User: The target is an enoyl-ACP reductase-like protein from Nocardia.

Target sequence: MTTMRGVCEHTEGKHFTVNAIDPGAGLRRAFDGKLFEEVPPFTVLGAQIQAPDLDALHGACTFTGTVGPQQLSMVFDSATRISGHIVPALDREWALAGEGYWRAEF

Starting antibody Fv, numbered sequentially along each chain: VH: EVQLVESGGGLVQPGGSLRLSCATSGFTFSKYSMSWVRQAPGKGLVWIGEVEPDGSKINYTPSLKDQFTISRDNAKNTLYLQMNSLRAEDTAVYYCTRTRGEDDFSFDDQLAYWGQGTLVTVSS VL: DIQMTQSPSSLSASVGDRVTITCRASQDILVFLNWYQQKPGKAPKLLIYYAKLLQSGVPSRFSGSGSGTDFTFTISSLQPEDIATYYCQQDVAYPWTFGQGTKLEIK

Predicted structure:
């Protein structure tokens, strides 16, 4: 189990990103993906990323979850989970689904 | 109202030991990580370490971990700092701090609540 | 360890001035930067977290911006009660570290 801290961003269109740092080891991972359906813009400034191991944060993944009114909760097909409070709050809960790619960063 | 009150500071000779206490109230102590931070007179802030809510994991500034031990007693809502082999450079105000934590926002680590500090003076 | 470097070390400004303090991290800390105000003889007070969010009860003249390694703290219109030392601090990686501080004085 690897727990990382990060930032999730969705500013426009269907683009969705995660940037994560392991507080103990300083290891970094980034996710670049797209949503299957549009949702309102949101940011998670203090995301928690819980992965089974570092290999789960590598390569192509799909995800499902929910966003709003105040929280993001999502799970990847690799069993990685991301959660956190969103800014701004949304008017309701929205379904979240998409795909993308995890990579290591230095 | 969140309250953190440090005690146990005072004058101690070099090589001595001292245990600081931080009595807490106004929140569910066992749900929050707690930290110690110190500030030498006229100097900046130095984070000493953090203990997780259940006491199972303690993170230290590496240069301080052989000298300082952080502990907590969740039954007494009290945080402790054991200081050993004290030197003149350990003269500082020692602050007890709490994260913003789950009751304010989940997964937050910001040091939002601080006591008024207790002065430790290490002098012959 | 992630080193935090503030600039300037001290400054003087007049009431009503815009004041800017910068903080640079030795490594990318995303947005995990906090700003504290400390008045003489008092404990530090959290003003800004996640680089740009105001803590409850903090006046709107205070603001923060930046991500990665370069961060800025701004007081839009300096007030007499803002005389203090200001610190940045990262909480992304252990050990958590503070900048050396910026002492702000009123002319």
């Amino acid at each position: 189990m690897t727990t990382m801290r990060g930032v999730c961003e969705h500013t426009e269109g269907k683009h969705f990103t995660v940037n994560a740092i392991d507080p103990g080891a300083g290891l970094r991972r980034a996710f670049d993906g797209k949503l299957f359906e549009e949702v309102p813009p949101f940011t998670v400034l203090g995301a928690q990323i819980q992965a089974p191991d570092l290999d789960a944060l590598h390569g192509a993944c799909t995800f499902t979850g929910t966003v709003g009114p105040q929280q993001l909760s999502m799970v990847f097909d690799s069993a990685t989970r991301i959660s956190g409070h969103i800014v701004p709050a949304l008017d309701r809960e929205w379904a979240l689904a998409g795909e993308g790619y995890w990579r290591a960063e230095f | 109202e969140v309250q953190l009150v440090e005690s146990g500071g005072g004058l101690v000779q070099p090589g001595g030991s001292l245990r600081l206490s931080c009595a807490t109230s106004g929140f569910t102590f066992s749900k929050y990580s707690m930290s110690w931070v110190r500030q030498a007179p006229g100097k900046g802030l130095v984070w000493i370490g953090e203990v997780e809510p259940d006491g199972s994991k303690i993170n230290y500034t590496p240069s301080l971990k052989d000298q300082f031990t952080i502990s907590r007693d969740n039954a007494k809502n009290t945080l402790y700092l054991q200081m050993n082999s004290l030197r003149a450079e350990d003269t500082a105000v020692y602050y007890c701090t709490r994260t913003r934590g789950e009751d304010d926002f989940s997964f937050d680590d910001q040091l939002a609540y601080w006591g008024q500090g207790t002065l430790v003076t290490v002098s012959s | 360890d992630i080193q935090m470097t503030q600039s300037p070390s001290s400054l003087s400004a007049s009431v009503g001035d815009r004041v800017t303090i910068t903080c640079r991290a030795s490594q990318d800390i995303l947005v995990f930067l906090n700003w504290y105000q400390q008045k003489p003889g008092k404990a530090p007070k959290l003003l800004i977290y996640y680089a740009k969010l105001l803590q409850s009860g903090v006046p709107s003249r205070f603001s923060g911006s930046g991500s990665g390694t370069d961060f800025t703290f701004t007081i839009s219109s300096l007030q007499p009660e803002d005389i203090a030392t200001y610190y940045c601090q990262q909480d992304v990686a252990y050990p958590w570290t503070f900048g050396q501080g910026t002492k702000l004085e009123i002319k």

Model: Every structure and change in binding here is a computed prediction, not a measurement.

User: What's the predicted binding outcome of VH F105->H with VL Q27->D?

Model: No meaningful shift. VL D27 forms a salt bridge with target R28, which the glutamine only brushes, while VH H105 loses the phenylalanine's faint touch on target H85. The starting sequence remains the working design.

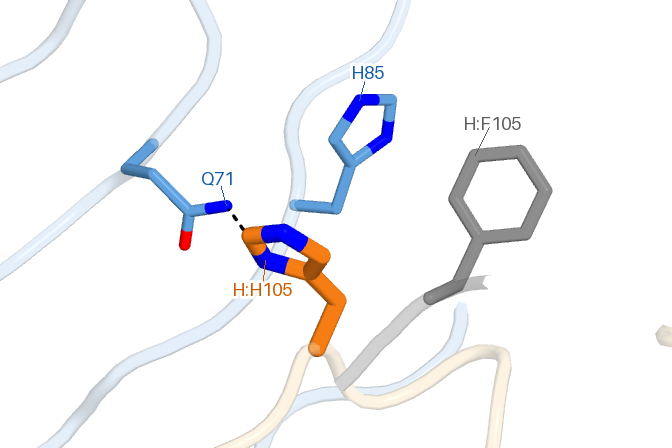
VH F105->H near target Q71 and H85, with the old side chain gray, the new one orange and target residues blue. Each close-up shows one of several predicted models, with close polar atoms joined by dashes; only those that persist from model to model count as bonds in the text.

User: Is the binder improved by VL L30->R?

Model: It appears not; predicted binding worsens sharply. The leucine rests against target V7, N19 and I21, and with arginine no reliable bound arrangement emerges. A long, charged side chain probably suits this largely nonpolar patch poorly.

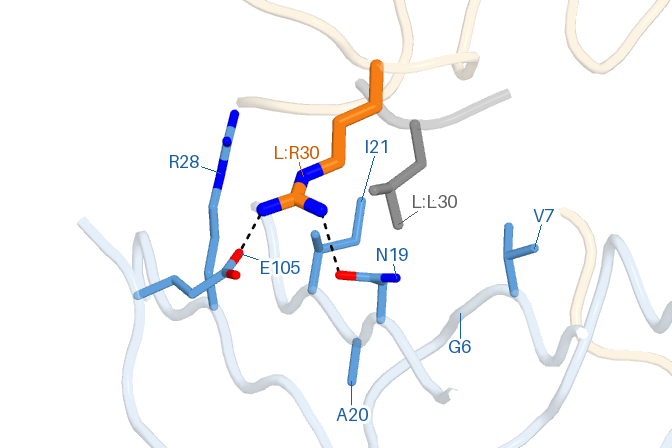
VL L30->R near target V7, N19, I21 and R28.

User: Is it a worse binder than the working design after VH F105->I?

Model: No, it is predicted to bind better. Where phenylalanine grazes target H85, isoleucine settles against Q71, G84 and H85 and makes a backbone hydrogen bond to S83. The smaller, branched side chain may let CDR-H3 approach that strand more closely. This becomes the working design.

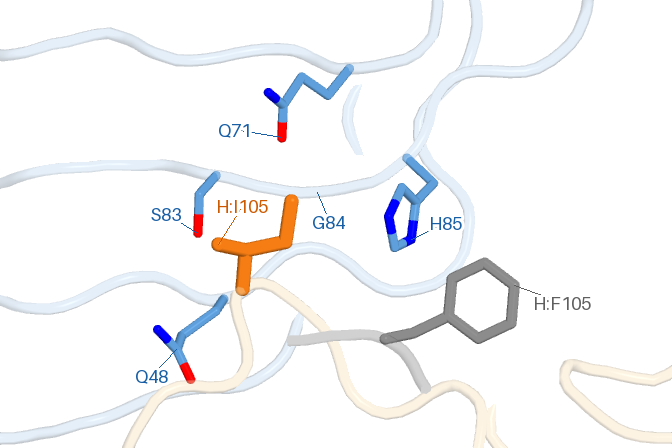
VH F105->I near target Q71, S83, G84 and H85, with the old binder overlaid on the new pose.

User: Is VH I105->N with VL I29->W likely to harm binding?

Model: Yes, likely harmful in the prediction. Asparagine gives up the isoleucine's contacts, and tryptophan only skims target I21 and P23. Despite some new contacts elsewhere, VL D28, D91 and Y94 lose backbone hydrogen bonds. Either substitution could be responsible.

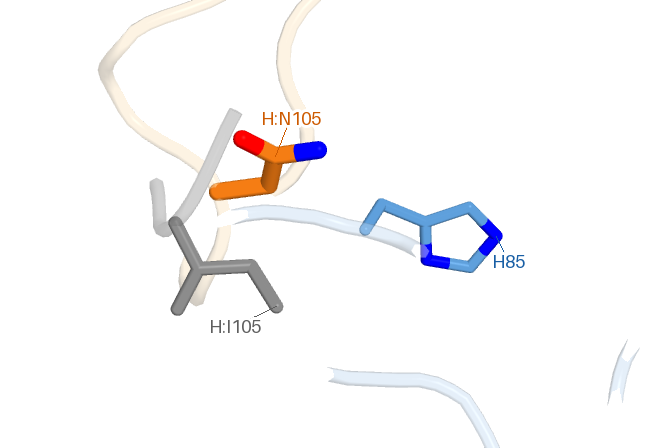
VH I105->N near target H85, with the old binder overlaid on the new pose.

User: Does the variant with VH F107->W and VL Y94->N hold the target more tightly?

Model: Seemingly not; its predicted grip loosens greatly. Tryptophan keeps the phenylalanine's contacts with target R5 and Q48. Asparagine, however, loses the tyrosine's packing and backbone hydrogen bond with target P23, and VL V31 leaves target L45. Losing an aromatic ring against proline is a plausible cause, though it isn't tested alone.

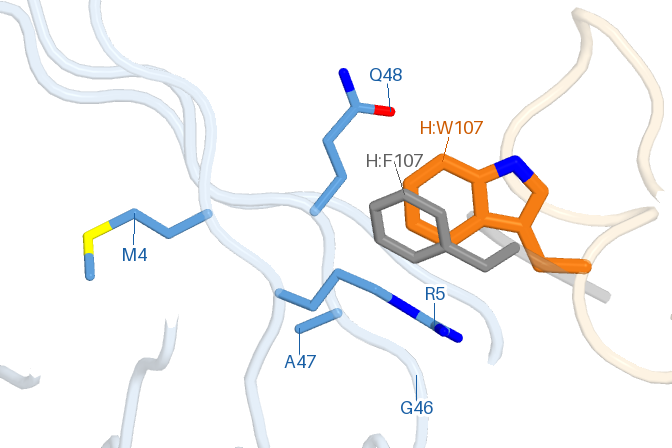
VH F107->W near target R5 and Q48.

User: What's the binding outcome of VH D109->M with VL V92->S?

Model: A predicted improvement. VH D109 pairs with target R5 in the starting complex but has no lasting contact in the working design. Methionine lies against R5, perhaps favoring its hydrocarbon stem. Serine retains only a light touch on target I21, where valine sits snugly, and VH F107 gains a backbone hydrogen bond to R5. Credit can't be divided, and both substitutions carry forward.

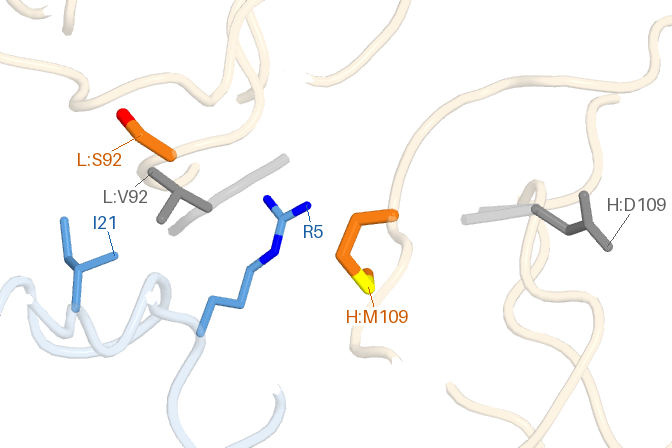
VL V92->S and VH D109->M near target R5 and I21.

User: Does VL L53->F improve the binder?

Model: It appears not; computed binding is far weaker. Phenylalanine still meets target L45, as leucine does, but VL V31 and K52 lose that residue, and VH D103 loses its hydrogen bond to target H85. The larger ring may crowd its neighbors off L45.

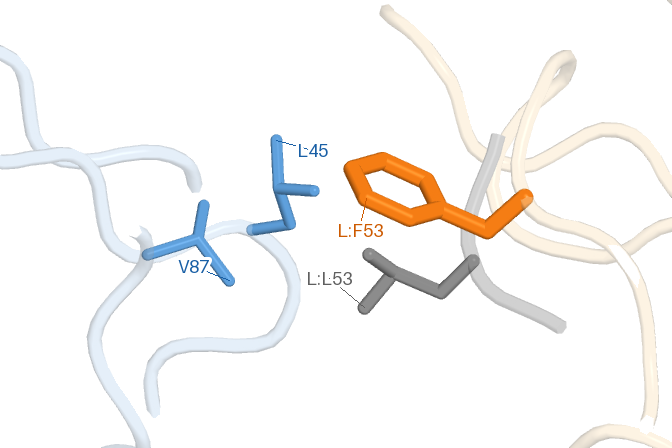
VL L53->F near target L45 and V87.

User: Is it worse than the working design after VH I105->S with VL Y50->R?

Model: Yes, it is predicted to bind much worse. Serine loses the isoleucine's hold on target S83, G84 and H85, while VH D103 and D104 lose hydrogen bonds to target H85 and Q48. Arginine keeps the tyrosine's contacts with target L45 and G46, though its charge may be unwelcome there. This round can't separate the effects.

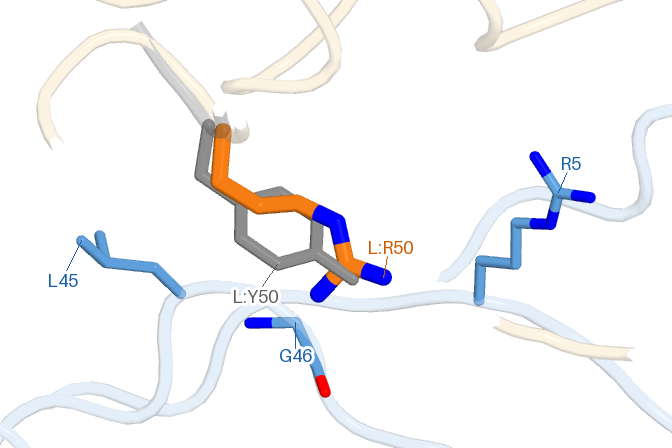
VL Y50->R near target R5, L45 and G46.

User: Is VL S92->A likely to be harmful?

Model: No, it is predicted to be neutral. Both small residues just graze target R5, I21 and P23, so the hydroxyl seems to add little. Serine stays.

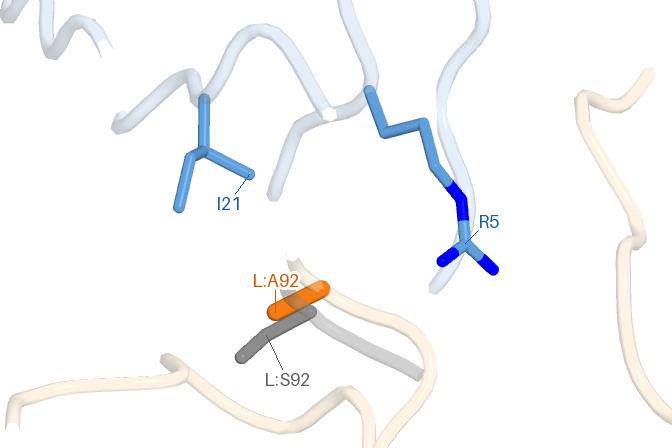
VL S92->A near target R5 and I21.

User: Does the VL D91->H variant hold on more tightly?

Model: Seemingly not; its modelled grip loosens. Histidine still hydrogen-bonds to target R5 and sits against it, but the aspartate's salt bridge is gone. That suggests the negative charge itself matters.

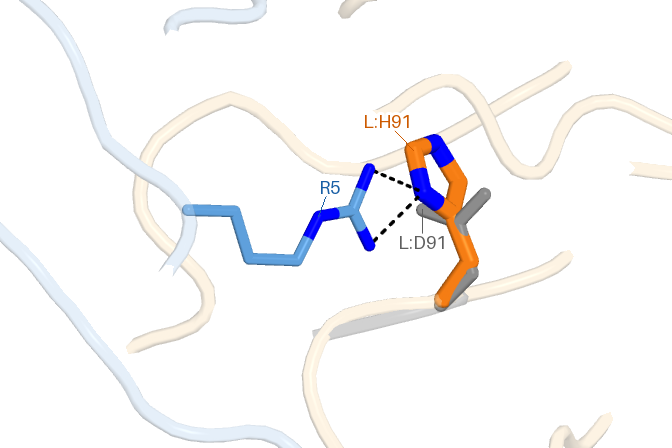
VL D91->H beside target R5.

User: What's the binding outcome of VH I105->N alone?

Model: A predicted reduction. Asparagine abandons target S83, G84 and H85 and merely brushes Q48, and the hydrogen bonds from VH D103 and D104 disappear. Though similar in size to isoleucine, it is polar, so nonpolar packing here probably steadies the surrounding loop.

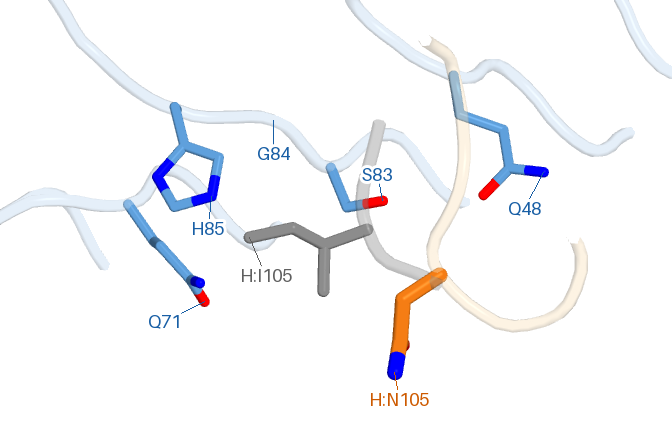
VH I105->N near target Q48, S83, G84 and H85.

User: Is the binder improved by VH I105->L with VL F32->M?

Model: It appears not; predicted binding hardly changes. Leucine keeps the backbone bond to target S83 and lies against Q71 and H85. Methionine preserves the phenylalanine's contacts with target R5 and G6 but not I21. These hydrophobic replacements seem tolerated together, but neither is kept.

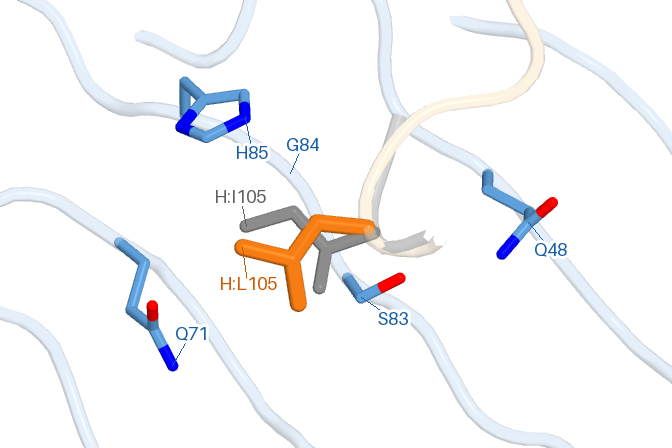
VH I105->L near target Q71, S83 and H85.

User: Is it worse than the working design after VL I29->L?

Model: No, it is predicted to bind about the same. Isoleucine scarcely reaches target R28, and leucine makes no consistent contact, so little is at stake. Isoleucine stays.

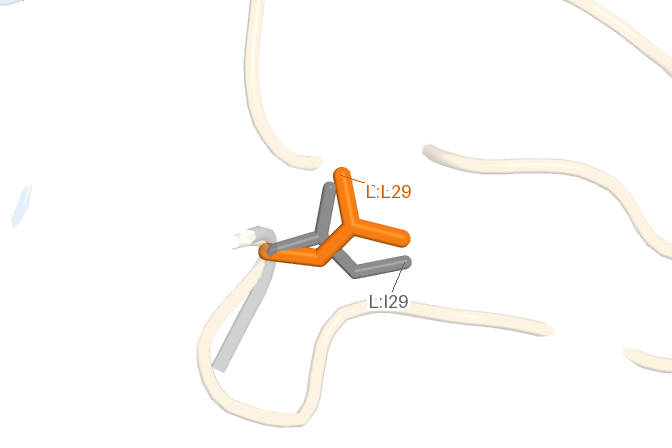
VL I29->L, with no target residue close enough to draw.

User: Is VH I105->S alone likely to be harmful?

Model: Yes, the prediction is weaker binding. Like asparagine, serine leaves target S83, G84 and H85 for a slight touch on Q48, and VH D103 and D104 lose their hydrogen bonds. The larger drop in round 8 suggests that VL Y50->R does additional damage there.

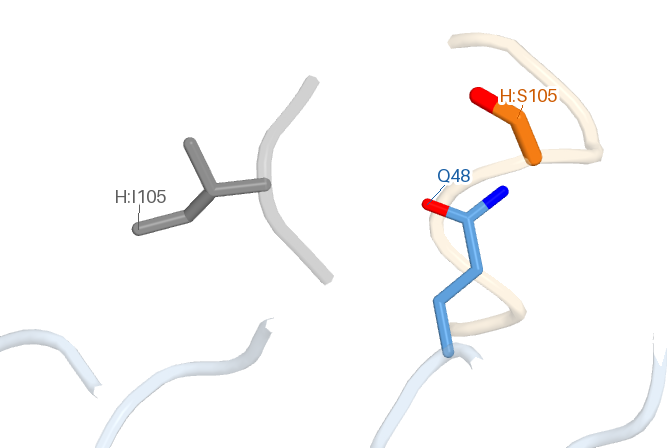
VH I105->S near target Q48, with the old binder overlaid on the new pose.

User: Does the variant with VL F32->L and VL A93->V hold on more tightly?

Model: Seemingly yes, by prediction. Leucine keeps only target R5, giving up G6 and I21, while valine reaches target G26, where alanine just skims P23. VL L30 gains target A20, though VL Y94 and W96 lose contacts with target G24 and P23. The pair may seat the light chain better, and both join the working design.

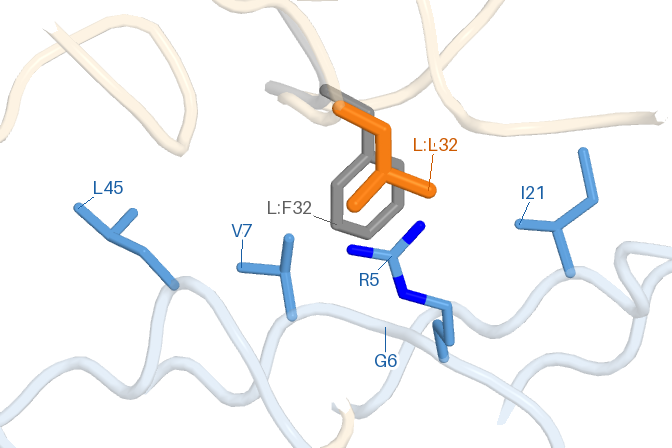
VL F32->L near target R5, G6 and I21.

User: What's the binding outcome of VH I105->L with VL I29->D?

Model: A predicted reduction. Leucine keeps the bond to target S83 and meets Q71, but loses G84 and H85. Aspartate lacks even the isoleucine's faint contact with target R28. Since leucine is tolerated in round 12, the new charge may be disturbing CDR-L1, but the contacts don't settle it.

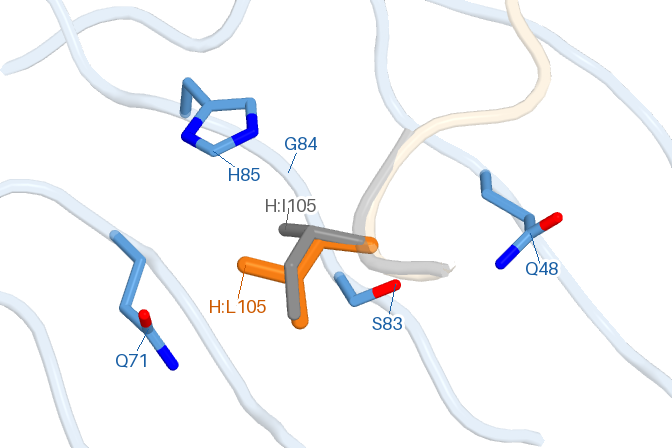
VH I105->L near target Q71, S83, G84 and H85.

User: Is the binder improved by returning to alanine with VL V93->A?

Model: It appears not; predicted binding falls steeply. Alanine meets target P23 instead of G26, and despite some gains elsewhere, VH D103, D104 and I105 lose their hydrogen bonds to the target. Valine therefore matters, at least alongside VL L32, perhaps because its bulk sets the angle of the whole Fv.

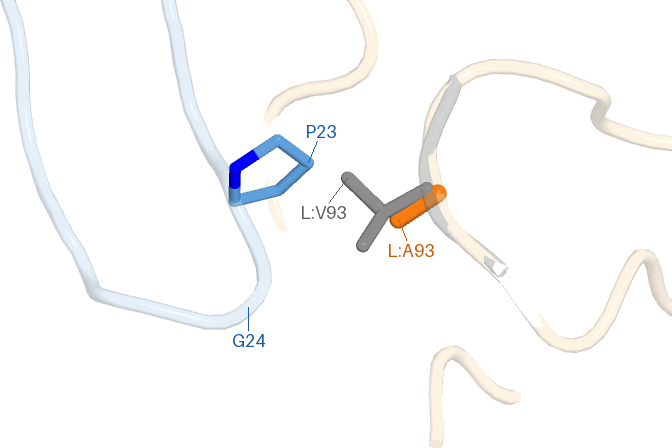
VL V93->A near target P23 and G24, with the old binder overlaid on the new pose.

User: Is it worse than the working design after VL I29->S with VL D91->W?

Model: Yes, it is predicted to bind far worse. Tryptophan touches target R5 but loses the aspartate's salt bridge and backbone bond, and serine loses the slight contact with target R28. VH R100 now sits near R5, positive against positive, and VH D103, D104 and I105 lose their hydrogen bonds. Round 10 points toward the missing acid, though serine may contribute.

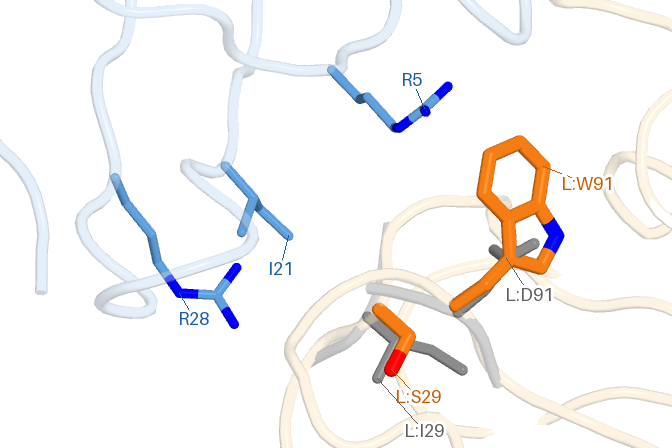
VL D91->W and VL I29->S near target R5, I21 and R28.

User: Which design is best overall?

Model: The one from round 15, carrying VH F105->I and D109->M with VL F32->L, V92->S and A93->V. It is predicted to bind far better than the start, with a confidently modelled interface.

Its sequence: VH: EVQLVESGGGLVQPGGSLRLSCATSGFTFSKYSMSWVRQAPGKGLVWIGEVEPDGSKINYTPSLKDQFTISRDNAKNTLYLQMNSLRAEDTAVYYCTRTRGEDDISFDMQLAYWGQGTLVTVSS VL: DIQMTQSPSSLSASVGDRVTITCRASQDILVLLNWYQQKPGKAPKLLIYYAKLLQSGVPSRFSGSGSGTDFTFTISSLQPEDIATYYCQQDSVYPWTFGQGTKLEIK

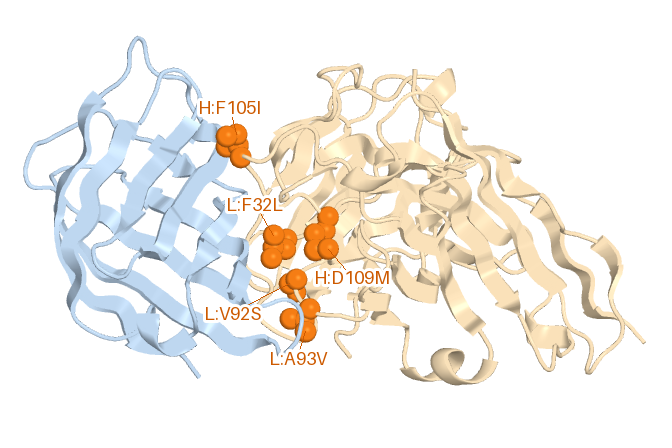
The whole final complex, with the target pale blue, the binder pale orange and side chains that differ from the start as orange spheres.

User: What does this target want from a binder?

Model: Around target R5, the predictions favor an acid at VL 91 and hydrophobic neighbors: VH F107, VH M109 and VL L32. Against target S83 to H85, they favor an aliphatic residue at VH 105, with isoleucine best supported, accompanied by hydrogen bonds from VH D103 and D104.

The favored light chain places L30 on target N19 to I21, V93 on target G26, Y94 on target P23 and D28 opposite target R28. Its V31, Y50, K52 and L53 surround target L45. At VL 92, serine and alanine serve equally.

The predictions argue against serine or asparagine at VH 105, arginine at VL 30, phenylalanine at VL 53, alanine at VL 93 alongside L32, and losing the charge at VL 91. On evidence from paired substitutions only, they also discourage arginine at VL 50, asparagine at VL 94 and polar or bulky residues at VL 29.